The target is the RNA-binding protein Hfq from Paenibacillus.

Target sequence: MAPTKAELIQDRRLNTLRKNRAICTIIIMNGARIKGTIDAFDKFVVLIRESKSKQYLIYKHAISTIVTDTAVEFDS

Starting nanobody, numbered sequentially: QVQLQESGGGLVQAGGSLRLSCAASGTSIRFKIMGWYRQAPGKEREFVATIFIVGNTDYADSVKGRFTISRDNAKNTVYLQMNSLKPEDTAVYYCAVSEFGYGRSEEDFDYWGQGTQVTVSS

The two are predicted to dock like this:
């Protein structure tokens, strides 16, 4: 199944964060906050790294918000 | 350096089965998106299947119900089980790997194998 236009835009934002190793905060639906850099992502999950020894696998459907400290430019 | 090596191709009669393997080296496939593409002579390379980080899969309409992608992270290998093969499935099959994306576009994949020939006779 092909992704929607909105999903493609969201993936460009995620890939920009990943490529730039930008620090971001992922806020889960239950309010938990996970701060780190994005190692990988696909259609279903995001891998965010808090430290060399700690990585979270977060299902996209559980994500409320992704916060960055600076505006992320899209890479076309 | 990342390398992908496909194997398991060959000649098979229509209705038969083949299992392709793709062994990775230079990276772990754990937490990677893995895909299979194929290219018939004179045609563009086309999407066949993707397996996502936690095991969800996606297939081209032409192979749904006949092909199954799977992975064995301990062996660092991805597989394509191809059943009920048709002459139209004749192609070179390529394995690919990526850290990101939806797995349906060639642009989503960073590294590609050399390919393995599958020939389905009528």
């Amino acid at each position: 199944m092909a992704p929607t236009k909105a999903e493609l835009i969201q993936d460009r934002r995620l890939n920009t964060l990943r490529k730039n190793r930008a620090i971001c905060t992922i806020i889960i639906m239950n309010g938990a906050r996970i701060k780190g850099t994005i190692d990988a992502f696909d259609k279903f999950v995001v891998l965010i790294r808090e430290s060399k020894s700690k990585q979270y696998l977060i299902y996209k459907h559980a994500i409320s918000t992704i916060v960055t400290d600076t505006a992320v430019e899209f890479d076309s | 350096q990342v390398q992908l090596q496909e194997s398991g191709g060959g000649l098979v009669q229509a209705g038969g089965s083949l299992r392709l393997s793709c062994a990775a080296s230079g990276t772990s496939i754990r937490f990677k998106i893995m895909g299979w593409y194929r290219q018939a002579p004179g045609k563009e390379r086309e999407f066949v299947a993707t397996i996502f980080i936690v095991g969800n899969t996606d297939y081209a309409d032409s192979v749904k119900g006949r092909f199954t992608i799977s992975r064995d992270n301990a062996k660092n290998t991805v597989y394509l089980q191809m059943n009920s093969l048709k002459p139209e499935d004749t192609a070179v099959y390529y394995c690919a790997v990526s850290e990101f994306g939806y797995g349906r576009s060639e642009e989503d994949f960073d590294y590609w194998g050399q390919g393995t020939q599958v020939t389905v006779s009528s």

All structures and binding effects here are model predictions, not experimental findings.

## Mutant 1

Problem: What do E99T and D110E do in the binder's CDR3?

Solution: The mutant is superior by the score and becomes the parent sequence. Binder position 99 loses its salt bridge to target R18 but keeps its backbone hydrogen bond to target F41. Position 110 has no steady contact before or after, so the contacts leave the gain unexplained.

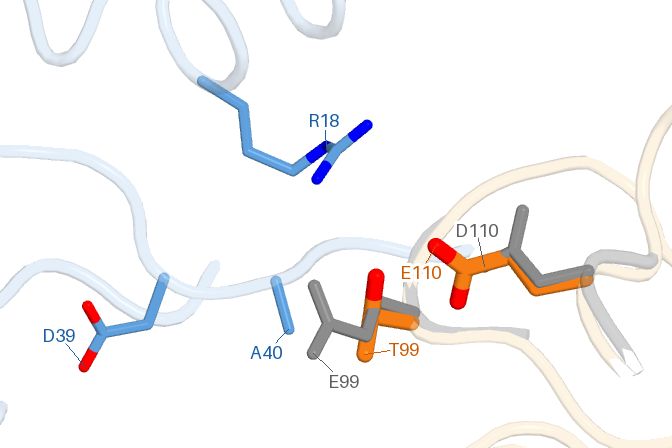
E99T and D110E near target R18, D39 and A40, with old side chains gray, new ones orange and target residues blue. Throughout, dashed lines are the polar contacts of just the one model drawn; the text follows the consensus of the predictions, so the two can differ.

## Mutant 2

Problem: How do V54F and N56F in CDR2 combine with F100L in CDR3?

Solution: They make a far poorer predicted binder. Binder F54 keeps target L57 but loses V45 and Y59, perhaps fitting that hydrophobic patch poorly. Binder F56 still meets target F44, L100 loses target R18, and binder G101 loses its backbone bond to target F41.

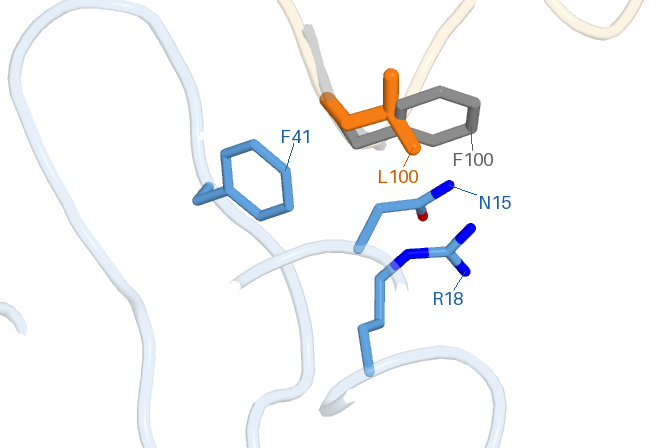
F100L with target N15, R18 and F41.

## Mutant 3

Problem: What follows from F52A in CDR2 with F100Q?

Solution: The pair is predicted to destabilize the complex greatly, and no reliable pose emerges. Binder F52 had covered target D42, K43 and F44, a loop surface too broad for alanine to span. Binder F100 had met target N15, R18 and F41; neither replacement is tested alone.

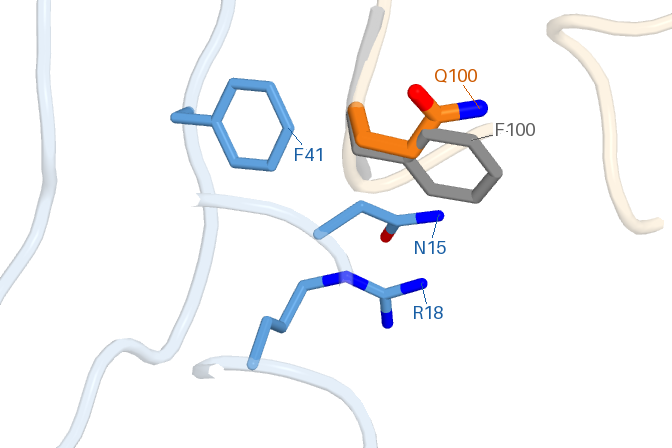
F100Q with target N15, R18 and F41.

## Mutant 4

Problem: What about V54N, F100M and G101R, across CDR2 and CDR3?

Solution: This mutant is far inferior by the score and cannot be placed confidently. Polar asparagine may suit target V45, L57 and Y59 poorly, while arginine adds bulk where binder G101 bonds to the backbone of target F41.

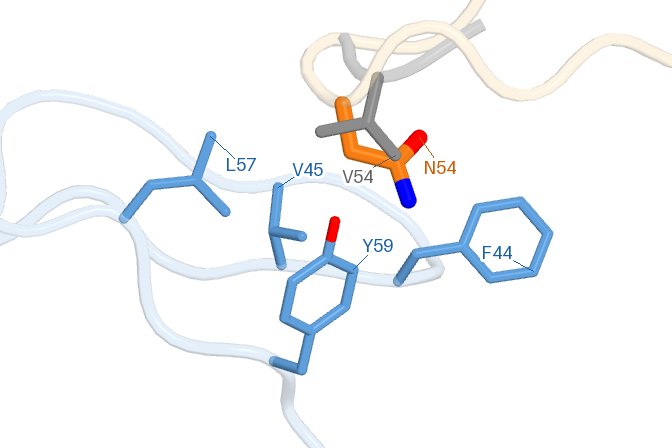
V54N with target F44, V45, L57 and Y59.

## Mutant 5

Problem: How do F31L and I33N in CDR1 fare with T99V in CDR3?

Solution: The score is essentially level, and the parent sequence stays. Binder V99 adds packing against target R18 and A40, N33 keeps target D42, and L31 keeps target L47 but loses L57. Binder I53, F100 and G101 lose links to target L47, R18 and F41 respectively, so gains and losses may cancel.

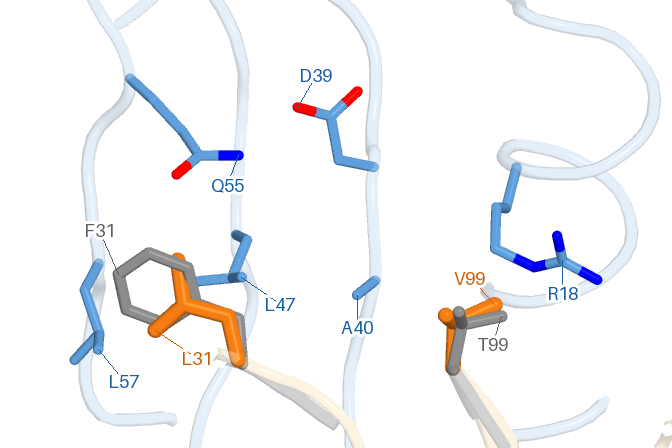
T99V and F31L with target R18, D39, A40, L47, Q55 and L57.

## Mutant 6

Problem: What happens with F52L and I53D in CDR2, plus F100M?

Solution: Predicted binding is much poorer, with no dependable pose. Binder I53 had nestled against target F41, D42, V45 and L47. Aspartate would put a charge among greasy side chains and beside another acid, a plausible but unisolated cause.

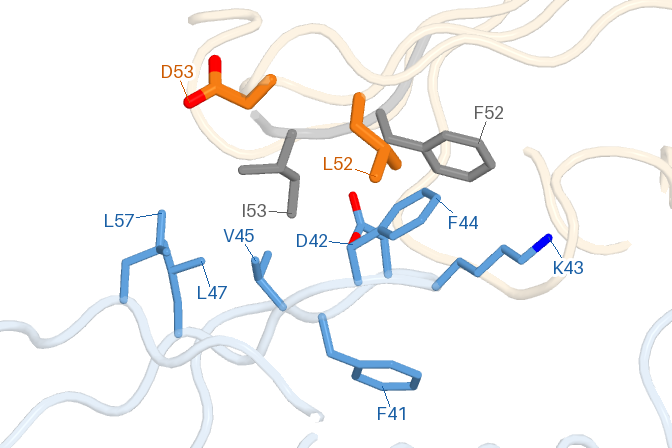
I53D and F52L laid onto the parent's pose, with target F41 to V45, L47 and L57.

## Mutant 7

Problem: How does the binder respond to I33L, F52S and F100L, one in each CDR?

Solution: Severe destabilization is predicted, and the docking is uncertain. Binder I33 and F52 had both touched target D42. Serine probably gives up much of that loop coverage, though either leucine could also contribute.

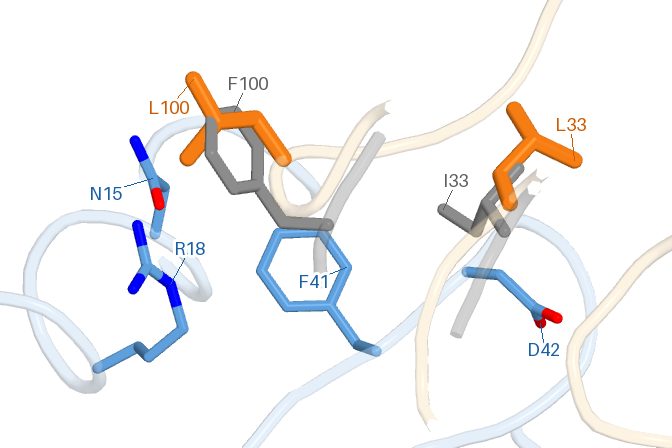
F100L and I33L with target N15, R18, F41 and D42.

## Mutant 8

Problem: What comes of D58E in CDR2 and Y102K in CDR3?

Solution: Predicted binding hardly changes, so neither is kept. Binder E58 trades a faint contact with target M1 for a salt bridge to K43, and binder K102 forms one with target D11. Losing the tyrosine's packing on target P3, E7 and K43, and approaching positive K60, may offset both bridges.

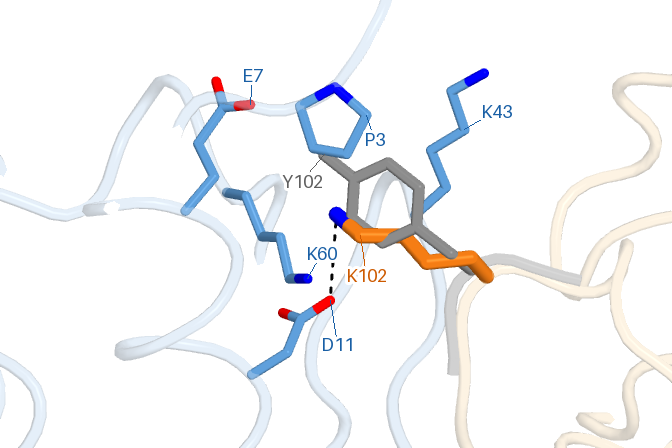
Y102K with target P3, E7, D11, K43 and K60.

## Mutant 9

Problem: What is the effect of I33S in CDR1 with F52N and I53T in CDR2?

Solution: The result is a much poorer predicted binder without a trustworthy pose. All three original side chains had packed around target D42, and smaller polar ones probably leave that loop poorly covered.

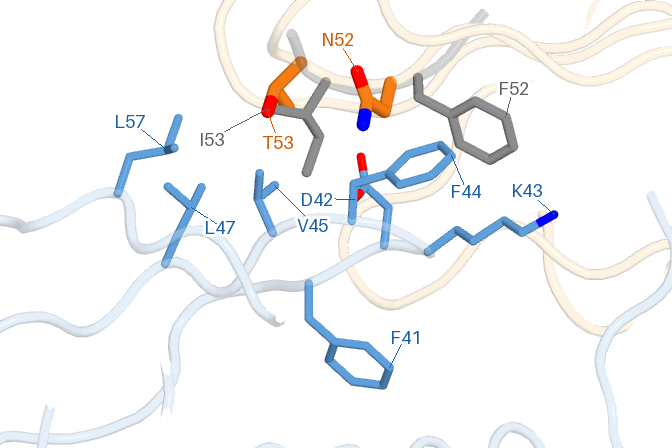
I53T and F52N with target F41 to V45, L47 and L57.

## Mutant 10

Problem: How do I33Y, V54M and Y102W, one per CDR, compare with the parent sequence?

Solution: They are far inferior by the score. Binder W102 adds contact with target D42 and a hydrogen bond to D11, and binder D58 bonds to the backbone of target M1. However, binder Y33 loses target D42 and M54 loses target Y59, so the extra bulk may spoil the fit.

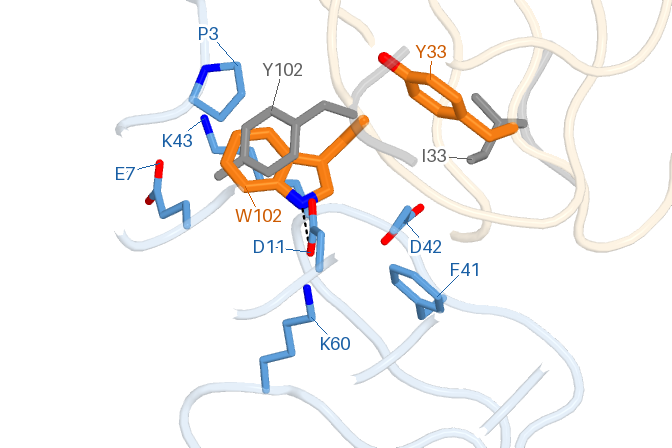
Y102W and I33Y with target P3, E7, D11, F41, D42, K43 and K60.

## Mutant 11

Problem: What do the CDR2 neighbors F52S and I53M do together?

Solution: They are predicted to destabilize the complex. Binder S52 retains only target F44, losing D42 and K43, which points to lost loop coverage. Binder M53 keeps its backbone bond to target D42 and exchanges L47 for A40, while binder V54 loses target L57.

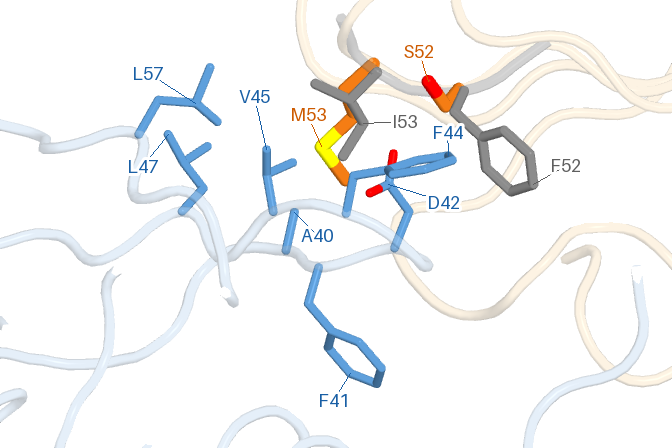
I53M and F52S with target A40, F41, D42, F44, V45, L47 and L57.

## Mutant 12

Problem: Where does N56Y in CDR2 with G101Q in CDR3 lead?

Solution: It gives a poorer predicted binder. Binder Y56 meets target F44 just as asparagine did. Binder Q101 only grazes target F41, D42 and K43 and lacks glycine's bond to F41, suggesting that this backbone arrangement favors glycine.

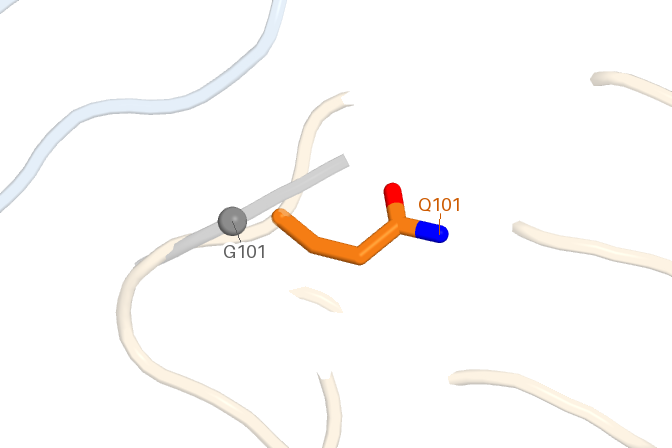
G101Q, with no target residue close enough to be drawn.

## Mutant 13

Problem: How do the adjacent CDR3 replacements F100L and G101D fare?

Solution: By the score they are far inferior, and no pose is convincing. Aspartate may distort the binder backbone that pairs with target F41, and it brings negative charge toward target D11 and D42. The leucine's share is unknown.

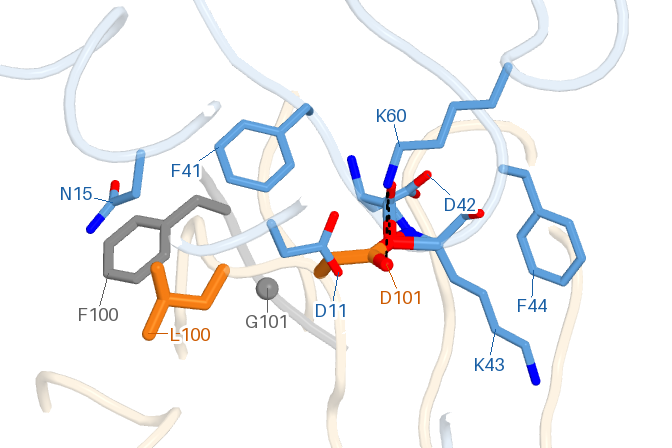
G101D and F100L with target D11, N15, F41 to F44 and K60.

## Mutant 14

Problem: What results from F100G, Y102R and F109Y, all in CDR3?

Solution: The trio is predicted to stabilize the complex and becomes the parent sequence. Binder R102 forms a salt bridge with target D11 and keeps P3 and K43, despite losing E7 and nearing the positive charges of K43 and K60. Binder G100 only brushes target N15, R18 and F41, so a ring there is dispensable in this setting; Y109 makes no steady contact.

Binder T99 gains target A40, and binder E110 bridges to target R18. Glycine may let the loop resettle, but no replacement can be credited alone.

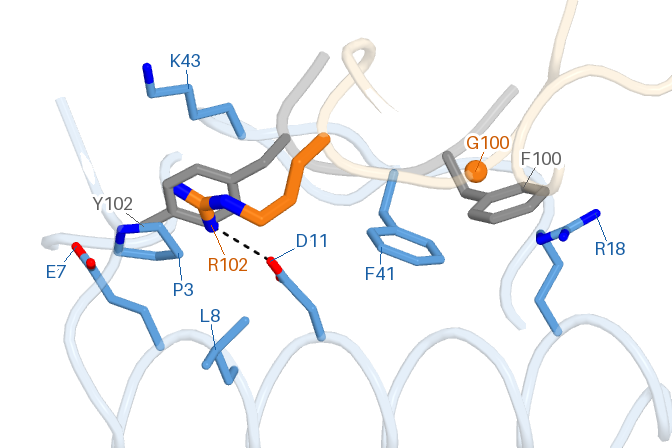
Y102R and F100G with target P3, E7, L8, D11, R18, F41 and K43.

## Mutant 15

Problem: What does F31L in CDR1 do alongside D108E in CDR3?

Solution: This is a better predicted binder, and both replacements enter the parent sequence. Binder L31 keeps target L47 but loses L57, binder I53 shifts from target L47 to A40, and position 108 still has no steady contact. These changes offer no clear explanation.

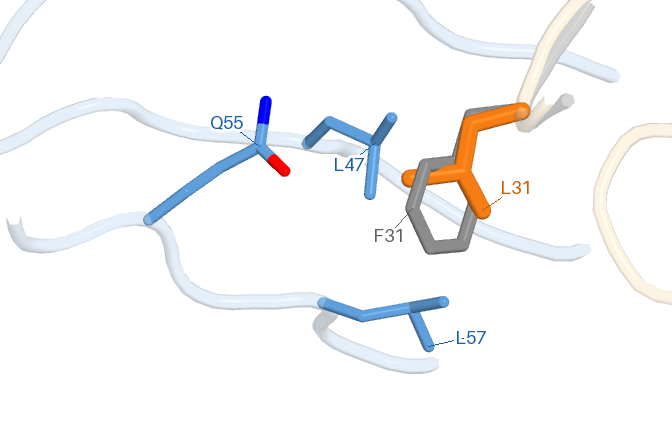
F31L with target L47, Q55 and L57.

## Mutant 16

Problem: How does CDR3 respond to G101M and R102D?

Solution: A large destabilization is predicted. Binder M101 rests on target N15 and F41 but loses the backbone bond. Binder D102 barely reaches target P3 and forfeits the salt bridge to D11, which likely repels it. Binder V54 gains target V45, evidently too little to compensate.

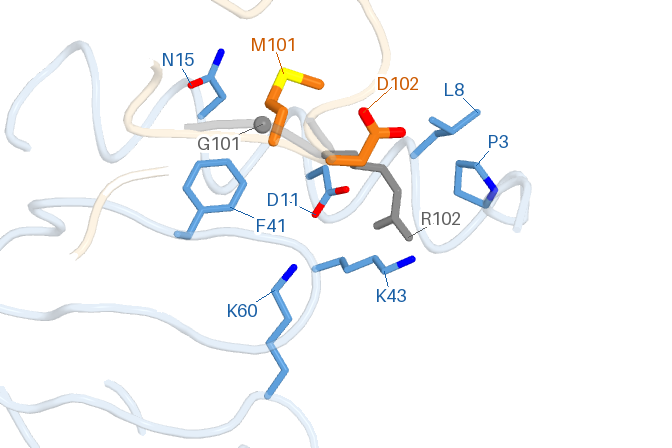
R102D and G101M with target P3, L8, D11, N15, F41, K43 and K60.

## Mutant 17

Problem: What about V54I in CDR2 with G101Y in CDR3?

Solution: The mutant is far inferior by the score. Yet binder I54 adds target V45 and Y59 to L57, Y101 keeps the backbone bond to target F41, and binder R102 moves clear of target K43 and K60. The contacts do not explain the loss; strain from replacing glycine is one possibility.

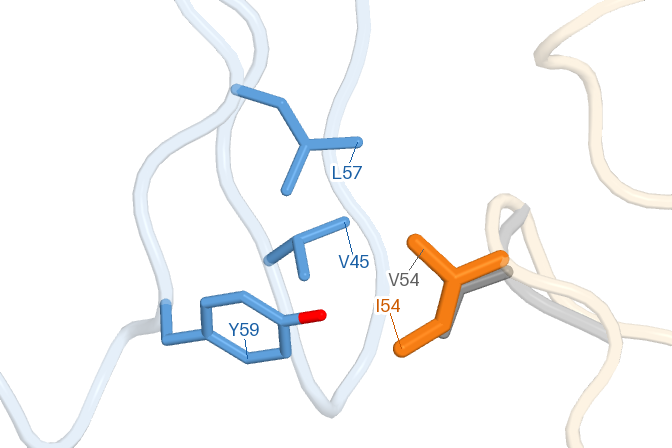
V54I with target V45, L57 and Y59.

## Mutant 18

Problem: What follows from F52I and I53Y in CDR2 with R102E in CDR3?

Solution: Predicted binding is far poorer, and the pose is unresolved. Glutamate would face the like charge of target D11, while the CDR2 replacements reshape the surface that had fitted target A40 through V45.

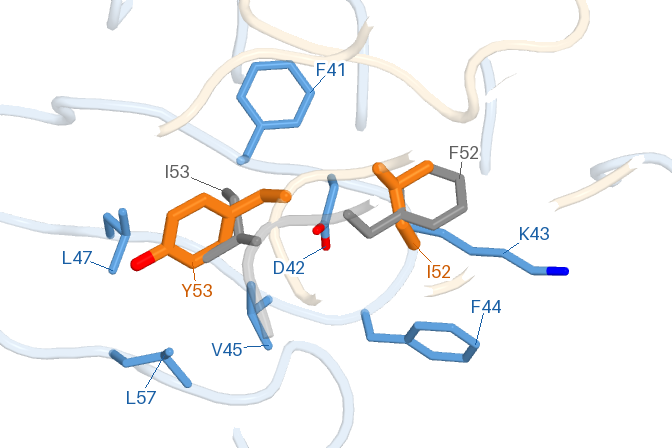
I53Y and F52I with target F41 to V45, L47 and L57.

## What the target wants

The best design is mutant 15, carrying F31L, E99T, F100G, Y102R, D108E, F109Y and D110E. It is a far better predicted binder than the start, with a confidently modelled interface.

Final sequence: QVQLQESGGGLVQAGGSLRLSCAASGTSIRLKIMGWYRQAPGKEREFVATIFIVGNTDYADSVKGRFTISRDNAKNTVYLQMNSLKPEDTAVYYCAVSTGGRGRSEEEYEYWGQGTQVTVSS

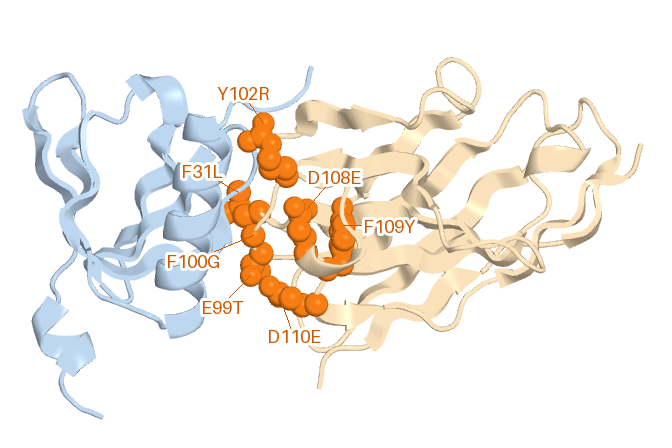
The final complex, target pale blue and binder pale orange, with side chains that differ from the start as orange spheres.

The predictions favor an aromatic F52 on the binder over target D42 to F44, flanked by I33 and N56. They favor compact hydrophobic side chains nearby: binder I53 against target A40, F41, D42 and V45, binder V54 against target L57, and binder L31 against target L47.

In CDR3, they favor backbone bonds from T99 and G101 to target F41, with glycine also accepted at binder position 100. Complementary charges complete the modelled interface: binder R102 pairs with target D11, and binder E110 with target R18, which T99 also hydrogen bonds.

The predictions disfavor replacing binder F52, I53, V54 or G101, or placing an acid at 102. Every such mutant fares worse, although each carries several replacements, so these preferences remain inferences.